Researcher: How does a small helical protein grip a surface that mixes oily side chains, charged groups and an exposed strand edge? The target is UPF0102 protein ENV79_01250, from a candidate division WOR-3 bacterium, and may be just one domain of it.

Target sequence: MKKNTGKKGEKIASNYLKKAGYKIVCQNYQKRFGEIDIIAEKNNEIIFVEVRSKGKNDFSPILTITKRKIEKLKNLALNYLSENGIADKQVRFDIIGLVKKNGKFFIEHIKNAF

Starting binder, our initial reference: MSIEEELEYLSPFGPRNMLEKARRMKELLKRVLGEDEEAVERIRKVAENALLFGRLMLKSGKVPEKFRKRVEEAIKEAEEILRMLE

This is the structural model for those sequences.
């Protein structure tokens, strides 16, 4: 069963995004009904990022994300936009997959995943 | 521009450009329908996303007034895209 990447995986993903030119706006945006791992900005886009680990038996993060999880992330994103009065930026949902091999992490960044 | 590049360009959206992107997405759908099922499925996802966010933006009351009609029209375009996929 796929496991949450935890705090270490999220830090790896946020560092990757920073190096790729994204500005990290919020990490661990939480509400009673769920959480968004990373919220970032680049140019005129707000990017909601789901960070997932790949287990030994998993091939792709996008294949393992459920419709229910996607809907939850979309609802959380709208709550964030509403709370912060953001109405004129472009919105995008990305997945960052982390694969740990021999103590090293390899990153797969899927832009506009959903 | 390749189909993949068009989809990457059209996928992000907001109140300012939702309508233009939805209209371009509909044009792209007409080109790929029956030809490229992966592209069609990506168009479905973008249209569903536009519908959800557009409706919530209007419900929130926080969309700048100058963009409200554009968001309403974008929702109608997204609904048409989804009807074309039924």
């Amino acid at each position: 069963m796929k496991k949450n990447t935890g705090k270490k995986g999220e830090k790896i993903a946020s560092n990757y995004l920073k190096k790729a030119g994204y500005k990290i706006v919020c990490q661990n945006y939480q509400k009673r009904f769920g959480e968004i791992d990373i919220i970032a900005e680049k140019n005129n886009e707000i990017i909601f990022v789901e960070v997932r680990s790949k287990g030994k038996n998993d091939f792709s993060p996008i294949l393992t994300i459920t419709k229910r999880k996607i809907e939850k992330l979309k609802n959380l994103a709208l709550n964030y936009l509403s709370e912060n009065g953001i109405a004129d930026k472009q919105v995008r949902f990305d997945i960052i997959g982390l694969v740990k091999k021999n103590g090293k992490f390899f990153i797969e960044h899927i832009k506009n995943a959903f | 521009m390749s189909i993949e590049e068009e989809l990457e360009y059209l996928s992000p959206f907001g109140p300012r450009n939702m309508l233009e992107k939805a209209r371009r997405m509909k044009e792209l759908l007409k080109r790929v329908l029956g030809e490229d099922e992966e592209a069609v499925e990506r168009i479905r996802k973008v249209a569903e996303n536009a519908l959800l966010f557009g409706r919530l933006m209007l419900k929130s009351g926080k969309v700048p007034e100058k963009f409200r009609k554009r968001v309403e029209e974008a929702i109608k375009e997204a609904e048409e895209i989804l009807r074309m996929l039924e």

Modeller: All the structures and binding effects here are computed, not measured.

Researcher: The first round combines binder replacements P12→Y and F53→V. Loop residue P12 rests on target E45 and Q90, and F53, in helix 3, on target L78 and V91. What is the expected effect?

Modeller: Binding is expected to diminish, and no reliable pose emerges. Losing proline may loosen the loop and valine may leave a gap, but the effects cannot be separated.

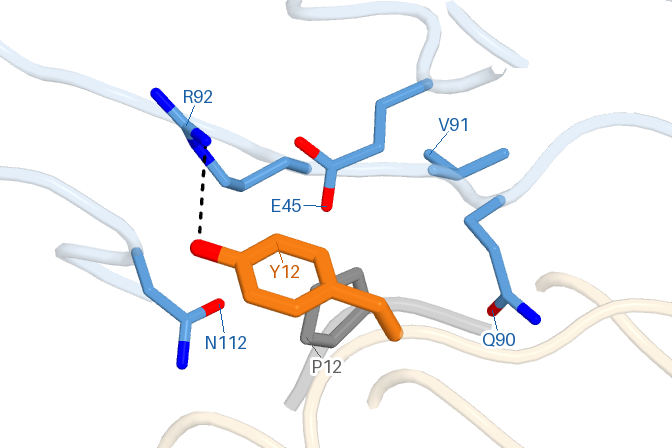
P12→Y near target E45, Q90 and R92, with the old side chain gray, the new one orange and target residues blue. The close-ups each come from a single predicted structure, whose polar contacts are dashed; a bond that most other predictions lack is treated as absent in the text.

Researcher: E8, in helix 1, hydrogen-bonds to target N112. Does E8→K sacrifice binding strength?

Modeller: Yes, predicted strength falls, and the pose is uncertain. Reversing the charge beside target K111 may cause repulsion.

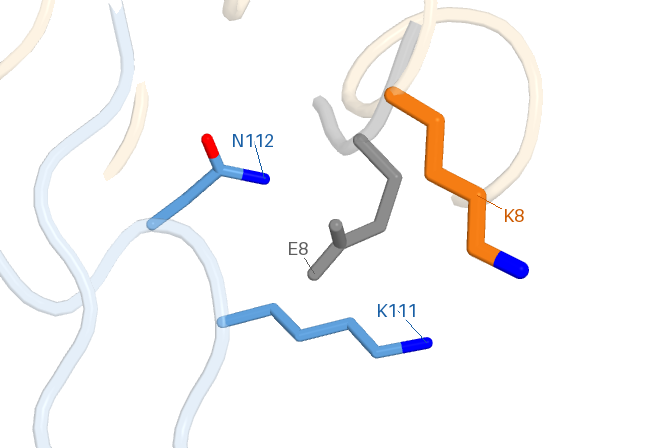
E8→K near target K111 and N112.

Researcher: Take E8→F at that same position, with N17→H in helix 2, where N17 grazes target Q90. Is that better, worse or the same?

Modeller: Worse in the prediction, with no dependable pose. Phenylalanine cannot make glutamate's hydrogen bond, though the histidine could also be responsible.

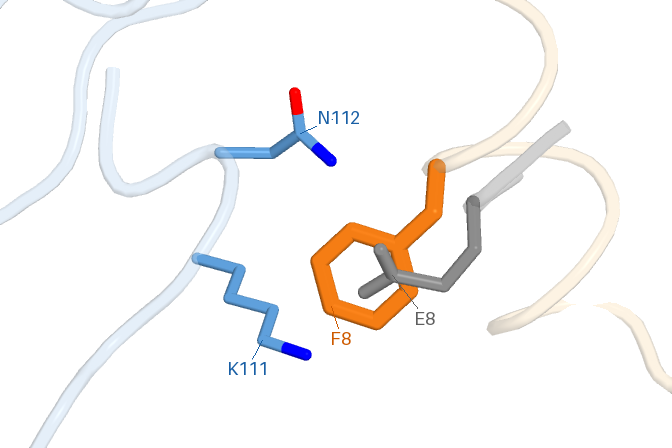
E8→F near target K111 and N112, overlaid on the reference pose.

Researcher: L56, in helix 3, lies against target L78. With L56→I, would binding get stronger?

Modeller: No, it is predicted to weaken, and the binder's placement is unclear. Isoleucine branches closer to the backbone, so it may fit poorly despite being equally oily.

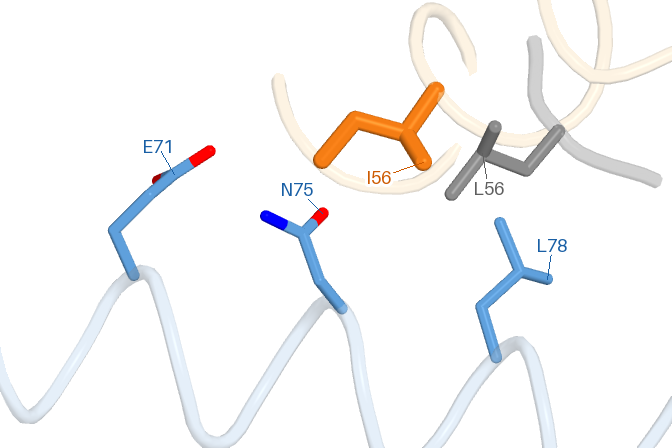
L56→I near target E71, N75 and L78.

Researcher: Tell me what F53→K alone does to affinity, given the ring's contacts with target L78 and V91.

Modeller: It lowers predicted affinity and leaves no trustworthy pose. Burying a charge among hydrophobic side chains is probably costly.

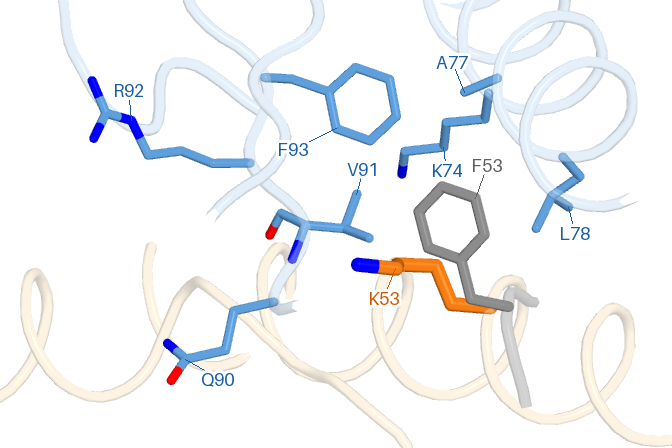
F53→K near target L78, V91 and F93, overlaid on the reference pose.

Researcher: Loop residue F13 shares a backbone hydrogen bond with target V91, while F67, in another loop, brushes target D88. Is the variant with F13→M and F67→Y predicted to bind more strongly?

Modeller: Yes, it appears to bind far more strongly, and becomes the reference. M13 keeps the backbone bond, while Y67 rests on target A87 and hydrogen-bonds to target D88. Binder P12 trades target Q90 for R92 and N112, and the backbone of binder G14 bonds to that Q90. The added hydroxyl and a better-seated loop may both help, but neither replacement is isolated.

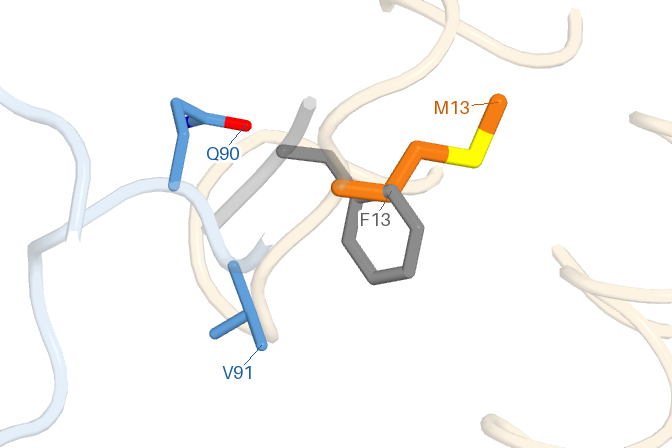
F13→M near target Q90 and V91.

Researcher: L10, in helix 1, makes no lasting target contact. What is the expected effect of L10→M?

Modeller: Binding is expected to diminish sharply. M10 makes no lasting contact either, yet binder G14, R16 and L56 lose their contacts with target Q90, D88 and K74, respectively. Leucine may support the binder's shape from behind the interface.

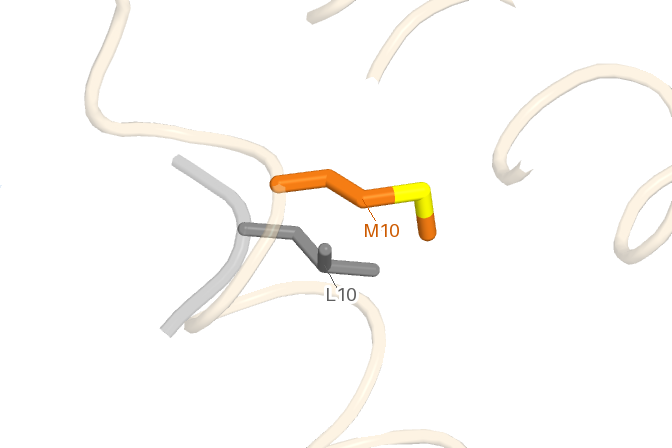
L10→M, with no target residue close enough to draw.

Researcher: N17 now packs against target Q90. Does N17→K sacrifice strength?

Modeller: Yes, a great deal of predicted strength. K17 still touches Q90, and binder N49 gains contact with target K74. However, binder K21 loses its hydrogen bond to Q90, and binder R16 and Y67 slip off target D88 and A87. The longer, charged chain may disturb its neighbours.

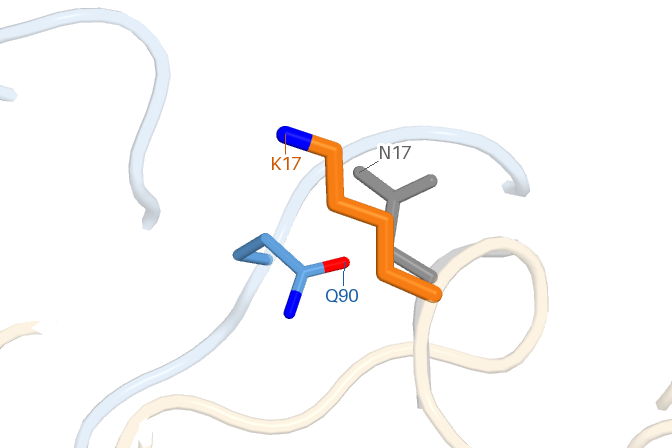
N17→K near target Q90.

Researcher: Consider K21→N in helix 2, at the lysine that hydrogen-bonds to target Q90. Better, worse or the same?

Modeller: Better, by prediction, so it joins the reference. N21 hardly reaches Q90, while binder P12 regains that residue and leaves target N112. A shorter chain may let the loop settle, though the contacts do not clearly explain the gain.

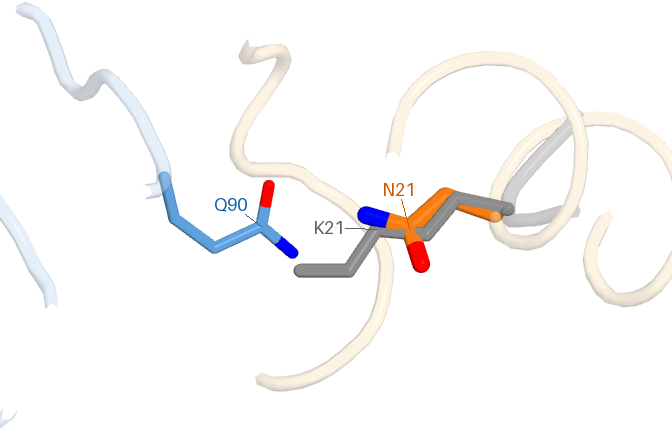
K21→N near target Q90.

Researcher: If the binder carried N17→D, where asparagine meets target Q90, would binding get stronger?

Modeller: No, modelled binding weakens greatly. D17 keeps the contact, so that offers no explanation. Aspartate lacks the amide's hydrogen-bond donor and brings negative charge near target D88, either of which might matter.

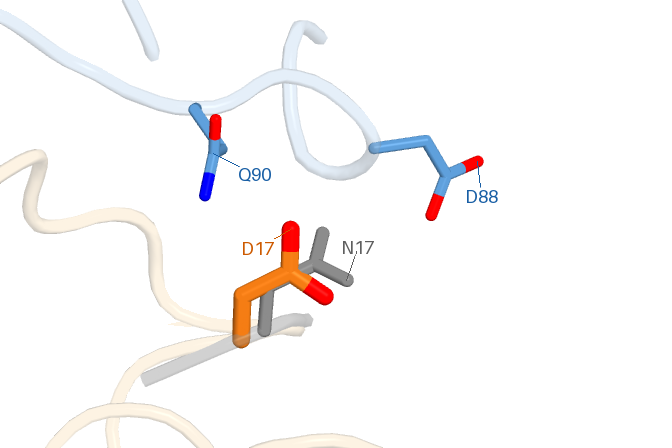
N17→D near target D88 and Q90.

Researcher: Loop residue R16 leans on target D88, and L52, in helix 3, on target E71 and K74. Tell me what R16→D with L52→F does to affinity.

Modeller: The pair lowers computed affinity. Both keep their partners, D16 adds a backbone bond to target A87, and further contacts form nearby. But binder E8 loses its salt bridge to target K111, binder K62 leaves target L78, and binder Y67 loses its bond to D88. Placing an acid beside D88 may be unfavorable, although the larger ring could share the blame.

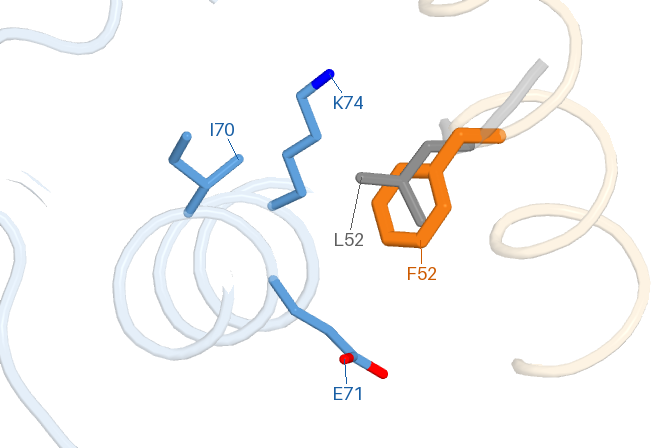
L52→F near target I70, E71 and K74.

Researcher: Is N17→S, again at the contact with target Q90, predicted to bind more strongly?

Modeller: No, it appears to bind far more weakly. Serine scarcely reaches Q90, and the links from binder E8 to target K111 and binder K62 to target L78 vanish. Taken with lysine and aspartate, this suggests that both asparagine's size and its neutral amide matter.

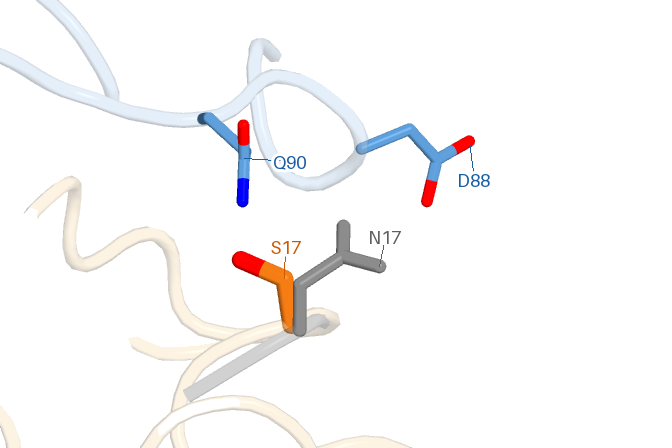
N17→S near target D88 and Q90.

Researcher: S11, in helix 1, sits against target N112. What is the expected effect of S11→D?

Modeller: Binding is expected to diminish greatly, with no credible pose. This spot may be too tight for a larger, charged group.

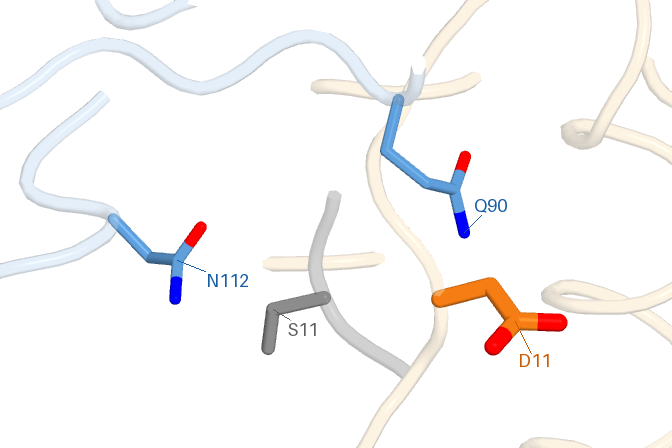
S11→D near target Q90 and N112, overlaid on the reference pose.

Researcher: G54, in helix 3, has no stable target contact. Does G54→A sacrifice strength?

Modeller: No, predicted strength improves, and the reference takes on A54. It also stays off the target, but binder M13 now packs against target V91, and binder K66 forms a salt bridge with target D88. Alanine favors helices more than glycine does, so it may steady the helix carrying F53.

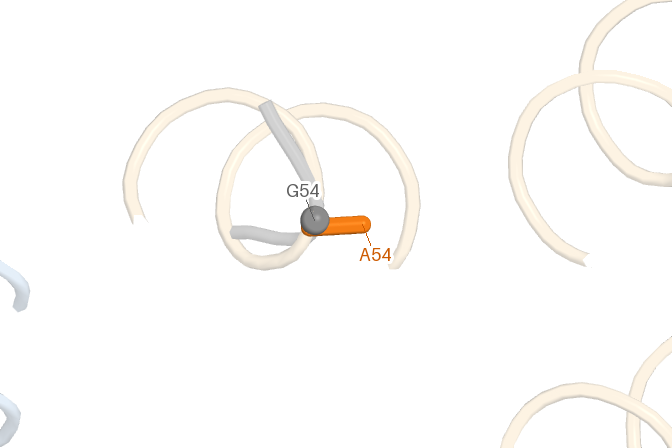
G54→A, with no target residue close enough to draw.

Researcher: N17 still meets target Q90, and F53 now nestles among target K74, L78, V91 and F93. Is N17→D with F53→I better, worse or the same?

Modeller: Far worse in the prediction, without a settled pose. D17 is already unfavorable alone, so isoleucine's share is unknown.

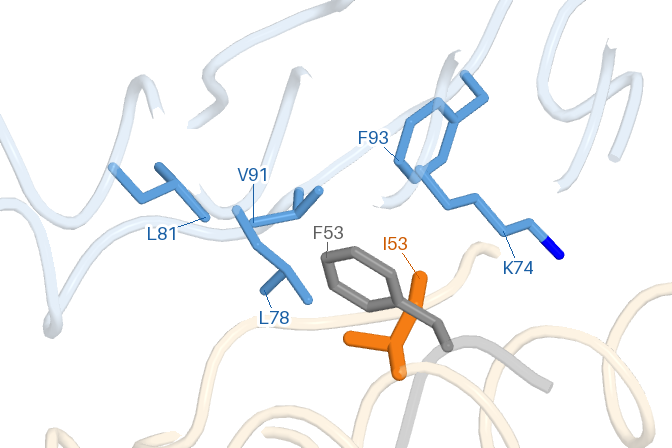
F53→I near target K74, L78, V91 and F93.

Researcher: With only F53→Y in that same pocket, would binding get stronger?

Modeller: No, it is predicted to weaken severely, and the pose is unresolved. The pocket probably offers neither room nor a partner for the hydroxyl.

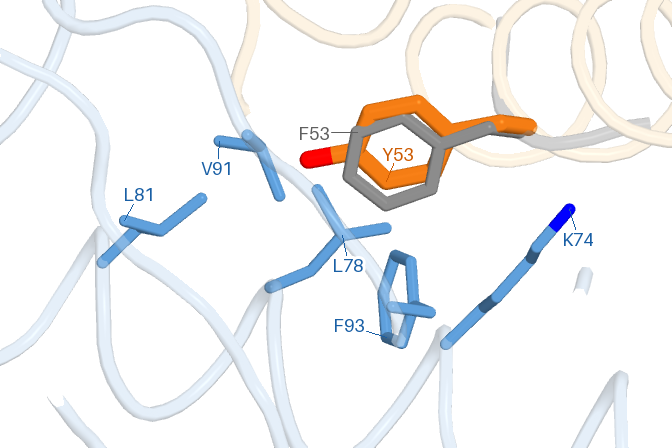
F53→Y near target L78, L81, V91 and F93.

Researcher: Tell me what F53→Q with L56→A does to affinity. F53 fills that pocket, and L56 now lies on target K74 and N75.

Modeller: It lowers predicted affinity steeply, leaving no convincing pose. One replacement adds polarity and the other removes bulk, so either could undermine the packing.

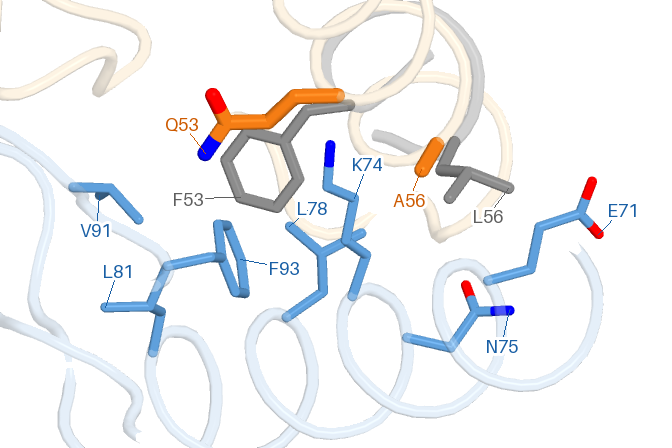
F53→Q and L56→A near target K74, N75, L78 and F93, overlaid on the reference pose.

Researcher: A50, in helix 3, has no persistent target contact. Is A50→R, with F53→I in the pocket, predicted to bind more strongly?

Modeller: No, it appears to bind far more weakly, and cannot be placed reliably. Arginine may crowd the helix, or isoleucine may underfill the pocket; neither is tested alone.

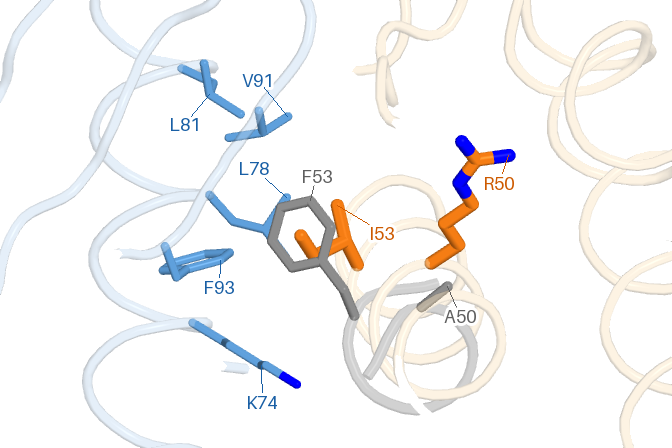
F53→I and A50→R near target K74, L78, V91 and F93.

Researcher: Which design is best overall?

Modeller: The one carrying F13→M, K21→N, G54→A and F67→Y. It is predicted to bind far better than the start, with a confidently modelled interface.

Final binder: MSIEEELEYLSPMGPRNMLENARRMKELLKRVLGEDEEAVERIRKVAENALLFARLMLKSGKVPEKYRKRVEEAIKEAEEILRMLE

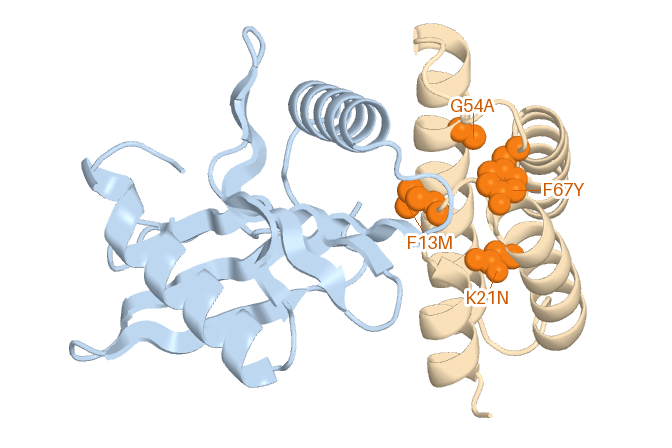
The whole final complex, with the target pale blue, the binder pale orange and side chains that differ from the start as orange spheres.

Researcher: What does this target want from a binder?

Modeller: The predictions favor phenylalanine at binder position 53, against target K74, L78, V91 and F93, with leucine at 56 beside it. They favor a loop in which binder M13 and G14 use their backbones to bond to target V91 and Q90. Around that, the binder does best with acidic E8 facing target K111, small S11 against target N112 and neutral N17 against target Q90, while binder R16, K66 and Y67 surround target D88. M13 and Y67 are supported only as a pair.

With little or no direct contact, binder L10, N21 and A54 are also favored, perhaps for shaping the binder itself. The predictions argue against a charge or hydroxyl at 53, early branching at 56, a positive charge at 8, an acid at 11, and charging or shortening residue 17.